Designing a minibinder against UPF0235 protein CMI59_09585

The target, UPF0235 protein CMI59_09585 from Parvibaculum: MRPPLPGDLPVRRAPDGVLVALKVTPKSGANRIEGLVGDGDGTRLRLRVTAAPEKGKANEAVMKLVAKAWGLPKSSLSIASGETAPLKMLLVRGDSAVLEEDIAAYIRGLS

The starting binder: QSEKIEKQLEKMNKEAIEEMRKKDPKAADEYEKMMNKFAKKHTGFFKQNRKMREFYEEWKRKAQ

In silico complex, binder last:
Amino acid sequence: MRPPLPGDLPVRRAPDGVLVALKVTPKSGANRIEGLVGDGDGTRLRLRVTAAPEKGKANEAVMKLVAKAWGLPKSSLSIASGETAPLKMLLVRGDSAVLEEDIAAYIRGLS
Amino acid sequence: QSEKIEKQLEKMNKEAIEEMRKKDPKAADEYEKMMNKFAKKHTGFFKQNRKMREFYEEWKRKAQ
């Protein structure tokens, strides 16, 4: 039996889309969206990118990876916070209710 | 990574395909053809999921 996703998904509505809480590991062996991780503070979507963290390279790799996986224009994505940190907030522009549902469906399929 | 996305979608669609195959094998074949076509085009998750759900919901509506 598969329980429904918890109410603490790493997604929050914003005026112009949604914010997705990420945990990004740079200099990894692959570009990969892995799944949910938590540490008692909250839930984040774990990503690994091969790019180095310096000069925004990891951020560009993150946005490219997500855009390709979800089928979104890269221009609809931006790093809203954590530009230089592994804990980042990704802004995804669009209809927030539609995006929240799409992201929930994606995450459900990761497990 | 694209192989993982394909496996992810297959897992999520399994229940729909099983239901359709029992009641309407031709609809199930069409559903699988759509799924395979999206995989070959490397269609992103959001568009593919929306299209597959639209097909399934329309099929269910017609089957009542």

All structures and binding effects described here are computed predictions, and none has been measured.

What happens when the binder receives Q8L, F46L and K47M? Q8 hydrogen-bonds to the backbone of target Y106, F46 lies against target W70, L72, L99, D102 and I103, and K47 has no steady partner.

Result: Predicted affinity decreases, and the starting design stays. The mutant cannot be placed reliably on the target. Leucine cannot make glutamine's side-chain hydrogen bond, which may contribute.

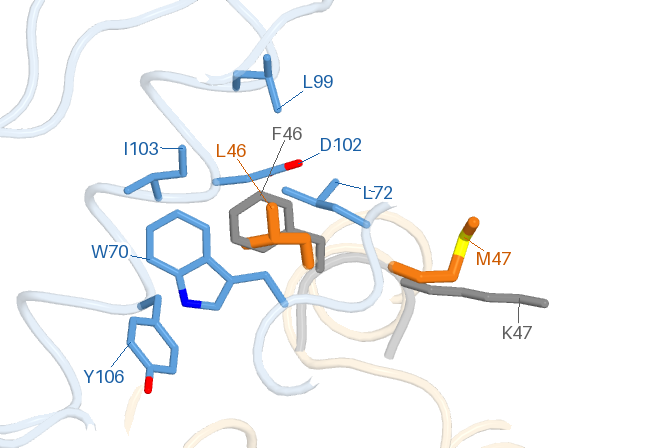
F46L and K47M near target W70, L72 and I103, with old side chains gray, new ones orange and target residues blue. Each close-up shows one of several predicted models, with close polar atoms joined by dashes; some don't hold up in repeat predictions, and the text doesn't count them.

What do F46I and K60L do to the starting design? F46 covers that largely hydrophobic target patch and forms a backbone hydrogen bond with W70, while K60 is off the interface.

Result: Predicted affinity rises sharply, making this the best design so far. I46 keeps the backbone bond and touches target W70, L72 and D102. The binder shifts: its I5 meets target Y106, G109 and L110, while its Q8 and K11 lose hydrogen bonds to target Y106 and S111. Isoleucine's size and shape may seat the binder better, though K60L could contribute.

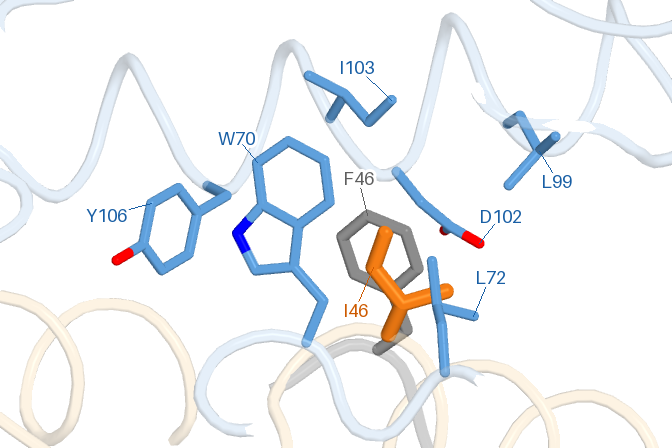
F46I beside target W70, L72 and D102.

How does the new design respond to I5A, Q8Y and E54K? In the binder's first helix, I5 rests on target Y106, G109 and L110, and Q8 hydrogen-bonds to the backbone of target A105. E54 has no steady partner.

Result: Predicted affinity increases, and all three substitutions are kept. A5 touches target Y106 and gains a backbone hydrogen bond with G109, while Y8 lies against target R108 and G109. Alanine probably lets the backbones approach, and tyrosine offers a broad face for packing.

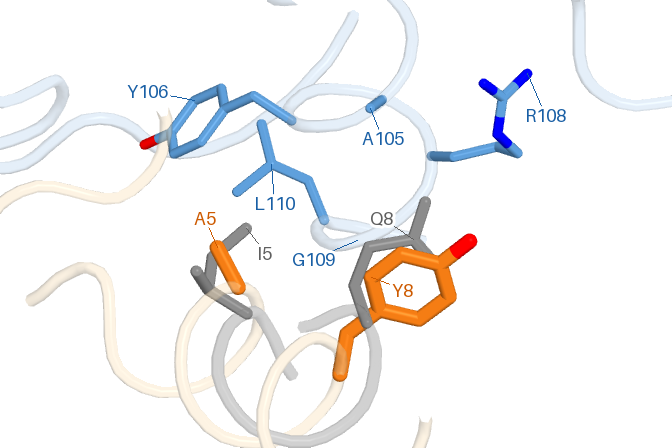
Q8Y and I5A near target Y106, R108 and G109.

What follows from adding K4G and K47W? Binder K4 grazes target G109 and L110. K47 now touches target G71 and forms a backbone hydrogen bond with W70.

Result: The pair is predicted to destabilize the complex and is dropped. W47 makes the same contacts and G4 still grazes target G109, so contacts explain little. Glycine may loosen the first helix.

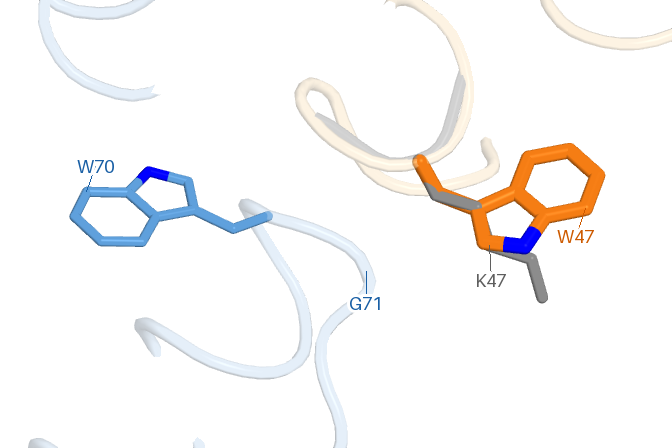
K47W beside target W70 and G71.

What is the effect of Q1Y, F45V and I46V? Binder Q1 touches target R32. In the third helix, F45 lies on target A105 and Y106 and bonds to the backbone of A69, while I46 meets target W70, L72 and D102.

Result: Predicted affinity falls steeply, with no dependable binding arrangement, so the mutant is discarded. Shrinking neighboring hydrophobic side chains may leave the interface underfilled.

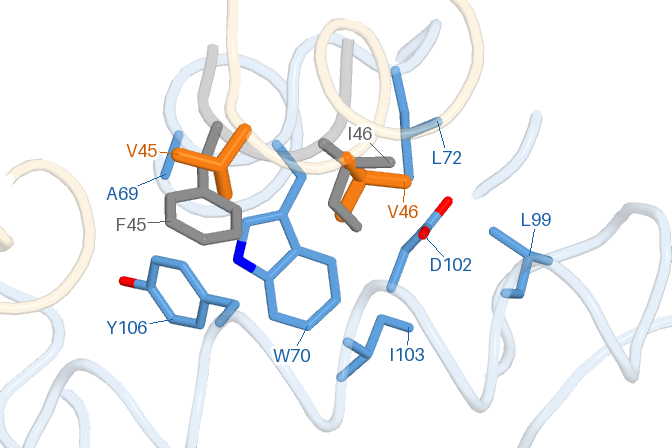
I46V and F45V near target W70, L72 and Y106.

How do A16V, I17A, T43I and N49M fare? Binder A16, I17 and T43 make no steady target contact, and N49 only brushes target A105.

Result: This set is predicted to stabilize the complex and gives the best design so far. M49 settles against target D102 and A105, I43 grazes target G71, and I46 reaches target I103. Flexible, nonpolar methionine plausibly extends the packed surface, though its share cannot be separated.

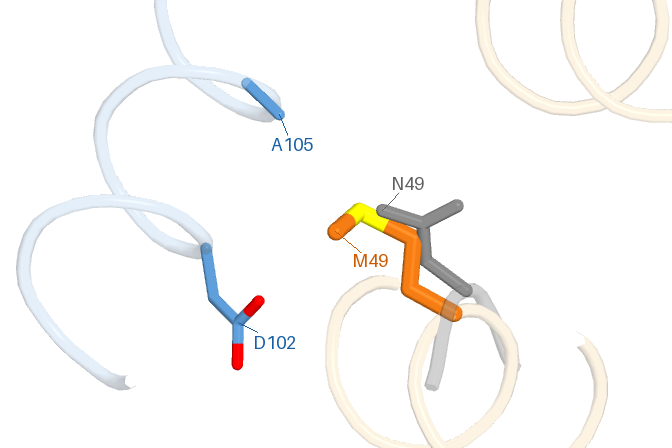
N49M beside target D102 and A105.

What if that design takes F38L, R50M and K62R? Binder R50 forms a salt bridge with target D102, while F38 and K62 are off the interface.

Result: A large decrease in predicted affinity rules out the mutant, and its position on the target is uncertain. Uncharged methionine cannot keep the salt bridge, a likely cause.

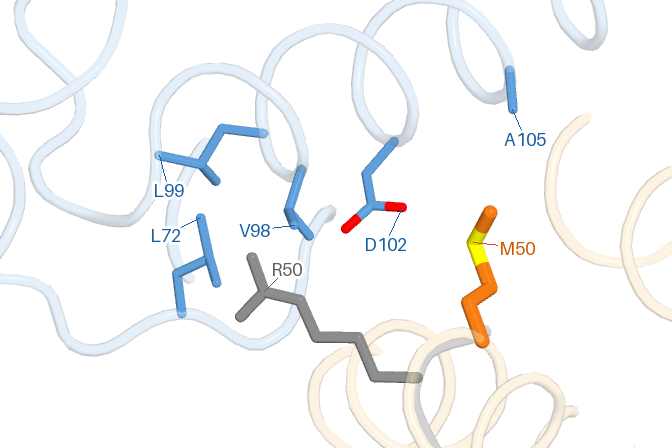
R50M near target L99 and D102, overlaid on the earlier design's pose.

What comes of Q1R, K4D, Y8A and F45L? Binder Q1 and K4 skim the target around L110, Y8 covers target R108 and G109, and F45 covers target A105 and Y106.

Result: Predicted affinity decreases greatly, and none is kept. No reliable complex emerges. Removing aromatic rings from both contacting helices probably costs too much packing.

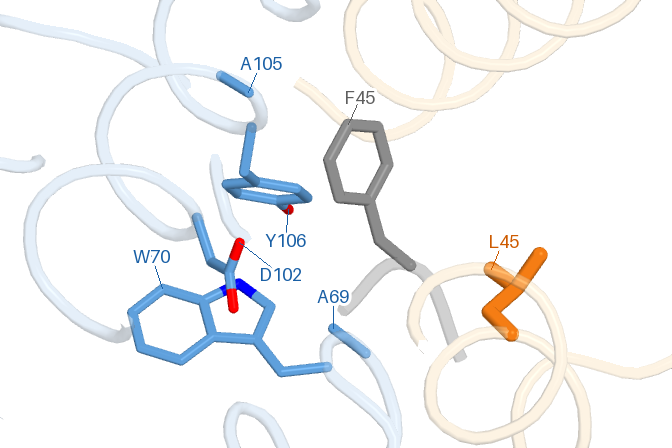
F45L near target A105 and Y106, overlaid on the earlier design's pose.

How does the binder take Q1K, Y8R, I46V and R53Q? Its Q1 skims target I33, E34 and L110, Y8 rests on target R108, I46 fills the hydrophobic patch, and R53 now also forms a salt bridge with target D102.

Result: The substitutions are predicted to destabilize the complex severely and are set aside. The mutant's placement is unresolved. Glutamine gives up a charge pair, and R8 might repel target R108.

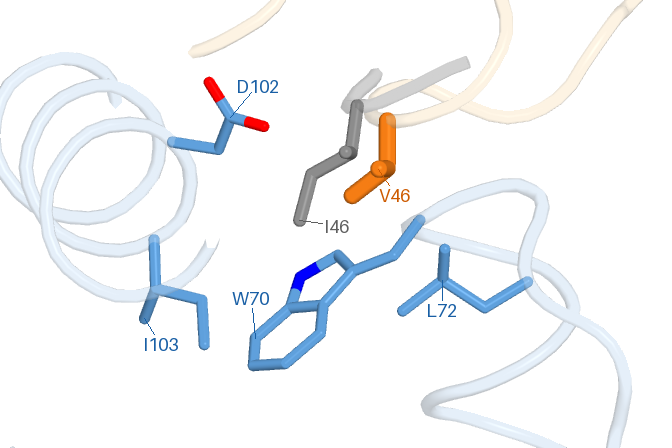
I46V near target W70, L72 and I103, overlaid on the earlier design's pose.

What do K4H, Y8F, R50L and R53I change? Binder K4 grazes target G109 and L110, Y8 touches target R108 and G109, and both arginines pair with target D102.

Result: Predicted affinity falls a long way, so the best design so far stands. No trustworthy arrangement is found. Y8F preserves the ring, making hydrophobic residues in place of both salt bridges the likelier problem.

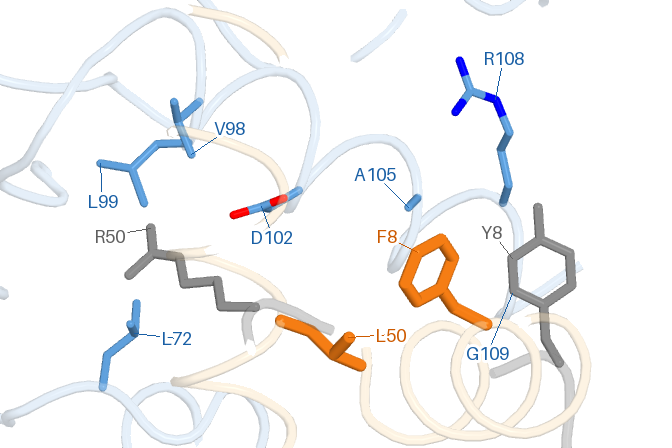
Y8F and R50L near target D102 and R108, overlaid on the earlier design's pose.

Where do Y8E, K26E, D29E and M49W lead? Binder Y8 lies on target R108 and G109, and M49 on target D102 and A105. K26 and D29, in the second helix, have no steady target partners.

Result: The mutant is rejected, with a steep fall in predicted affinity and no settled placement. Glutamate lacks tyrosine's flat face, and tryptophan may crowd the target helix.

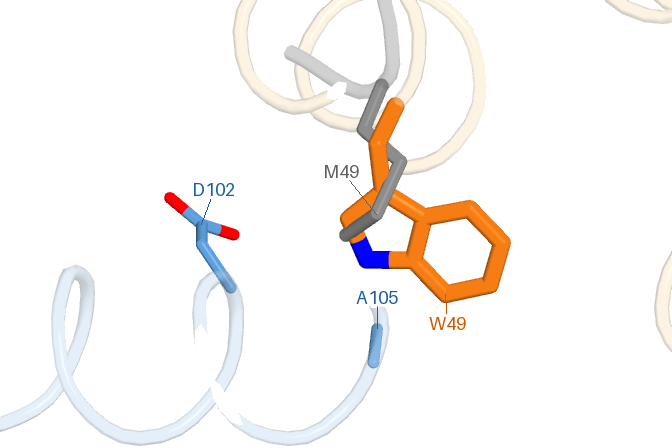
M49W beside target D102 and A105.

What happens with G44Y and I46A? Binder G44, in the loop before the third helix, skims target K68 through G71. I46 contacts target W70, L72, D102 and I103.

Result: Predicted affinity decreases sharply, and both are dropped. The complex cannot be modelled with confidence. Alanine probably leaves a gap, and tyrosine may not fit where glycine passes close to the target.

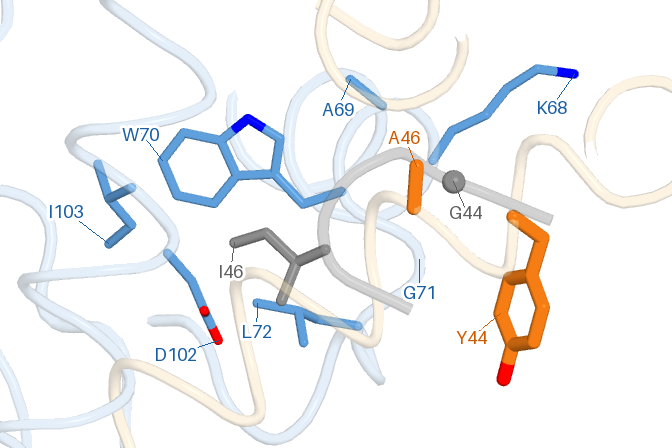
I46A and G44Y near target A69, W70 and G71, overlaid on the earlier design's pose.

What is the combined effect of R50M, E58K and A63L? Of these binder positions, only R50 steadily contacts the target, through its salt bridge with D102.

Result: The combination is predicted to destabilize the complex greatly and is not kept. Placement is again uncertain. R50M has now fared badly with different companions, which suggests that the positive charge matters.

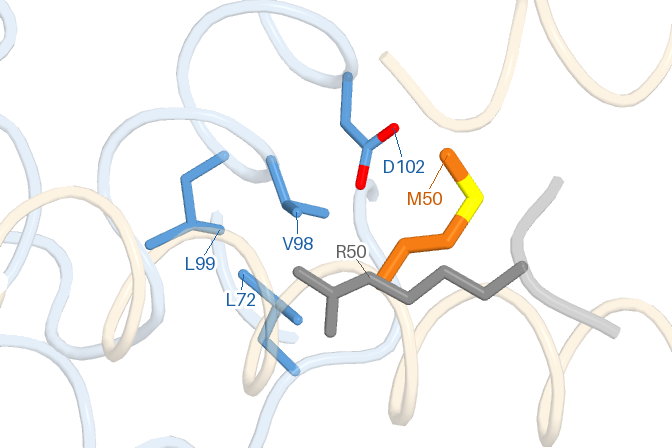
R50M near target L99 and D102, overlaid on the earlier design's pose.

How do Q1M, A5L, K47Q and M49V compare? Binder Q1 skims target I33, E34 and L110, A5 and K47 bond through their backbones to target G109 and W70 respectively, and M49 touches target D102 and A105.

Result: Predicted affinity falls markedly, and the mutant is discarded. M1 loses contact, while Q47 keeps lysine's interactions. L5 touches target Y106, G109 and L110 but lacks the backbone bond, and V49 only grazes target D102. Position 5 may now be too bulky and position 49 too short.

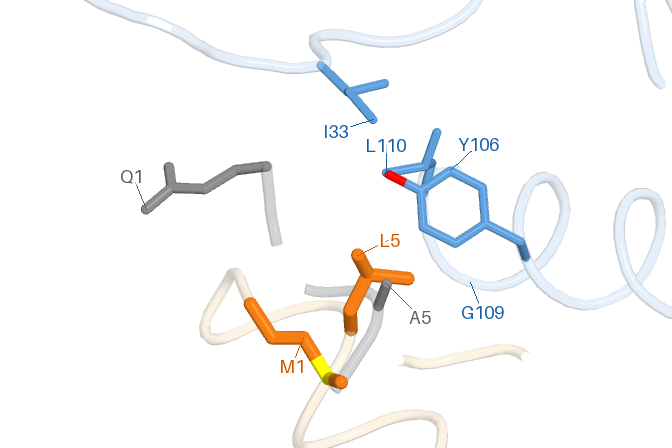
A5L and Q1M near target I33, Y106 and G109.

What results from E6R, Y8Q, I43V and I46V? Binder E6 has no steady partner, Y8 covers target R108 and G109, I43 grazes target G71, and I46 reaches across to target I103.

Result: Predicted affinity decreases, and nothing is carried forward. Q8 loses target R108, V43 loses contact, and V46 no longer reaches target I103. Binder A5 also loses its backbone bond, and M49 leaves target A105. The smaller side chains probably loosen the fit.

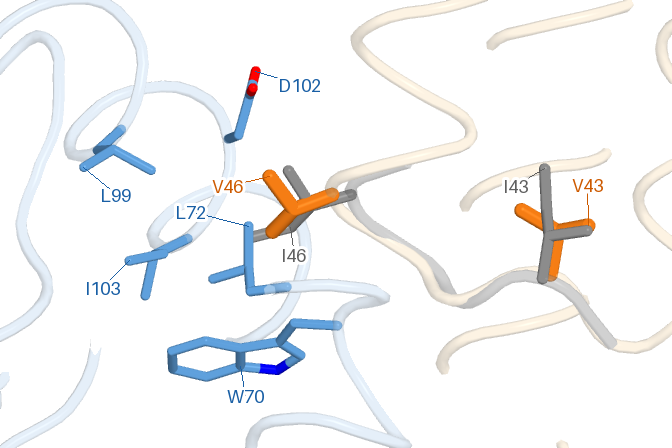
I46V and I43V near target W70, L72 and I103.

What do A5V, I43T, I46F and M49L bring? Binder A5 bonds to the backbone of target G109, I43 grazes target G71, I46 sits on the hydrophobic patch, and M49 spans target D102 and A105.

Result: Predicted affinity falls substantially, and the mutant is dropped. F46 adds target L99, and binder K4 gains a hydrogen bond to target L110. However, binder positions 5, 45 and 47 lose their backbone bonds, T43 loses contact, and L49 misses target A105. Bulk at 5 and 46 may hold the backbones apart.

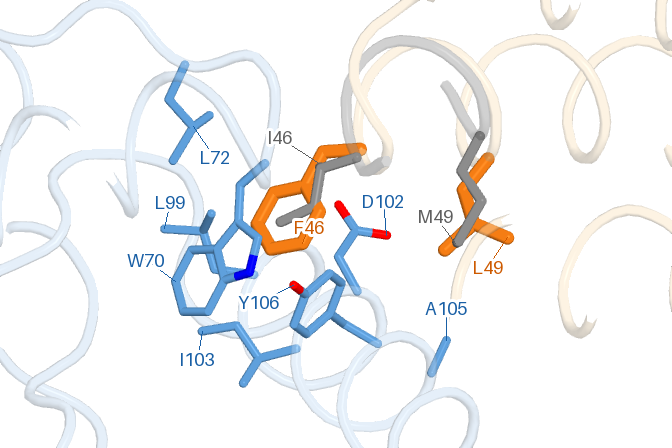
I46F and M49L near target W70, L99 and D102.

The best design overall comes from the mutant that added A16V, I17A, T43I and N49M, and it retains F46I, K60L, I5A, Q8Y and E54K. Its predicted affinity is far above the starting binder's, and its interface is modelled with confidence.

Its sequence: QSEKAEKYLEKMNKEVAEEMRKKDPKAADEYEKMMNKFAKKHIGFIKQMRKMRKFYEEWLRKAQ

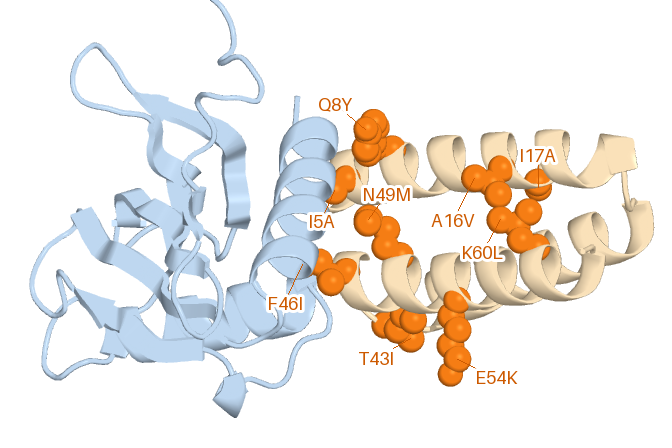
The whole final complex, with the target pale blue, the binder pale orange and side chains that differ from the start as orange spheres.

For this target, the predictions favor a binder whose positions 45 to 47 form backbone hydrogen bonds with target A69 and W70. The preferred side chains are phenylalanine at 45 against target A105 and Y106, isoleucine at 46 against W70, L72 and I103, and flexible methionine at 49 over D102 and A105. Arginines at binder positions 50 and 53 complement target D102. In the first helix, the predictions favor alanine at 5, close to the backbone of target G109, and tyrosine at 8 against target R108.

They disfavor removing those positive charges or aromatic rings, enlarging binder positions 5 or 44, and making position 46 either smaller or aromatic. Because every mutant combined several substitutions, each preference for a single position remains an inference.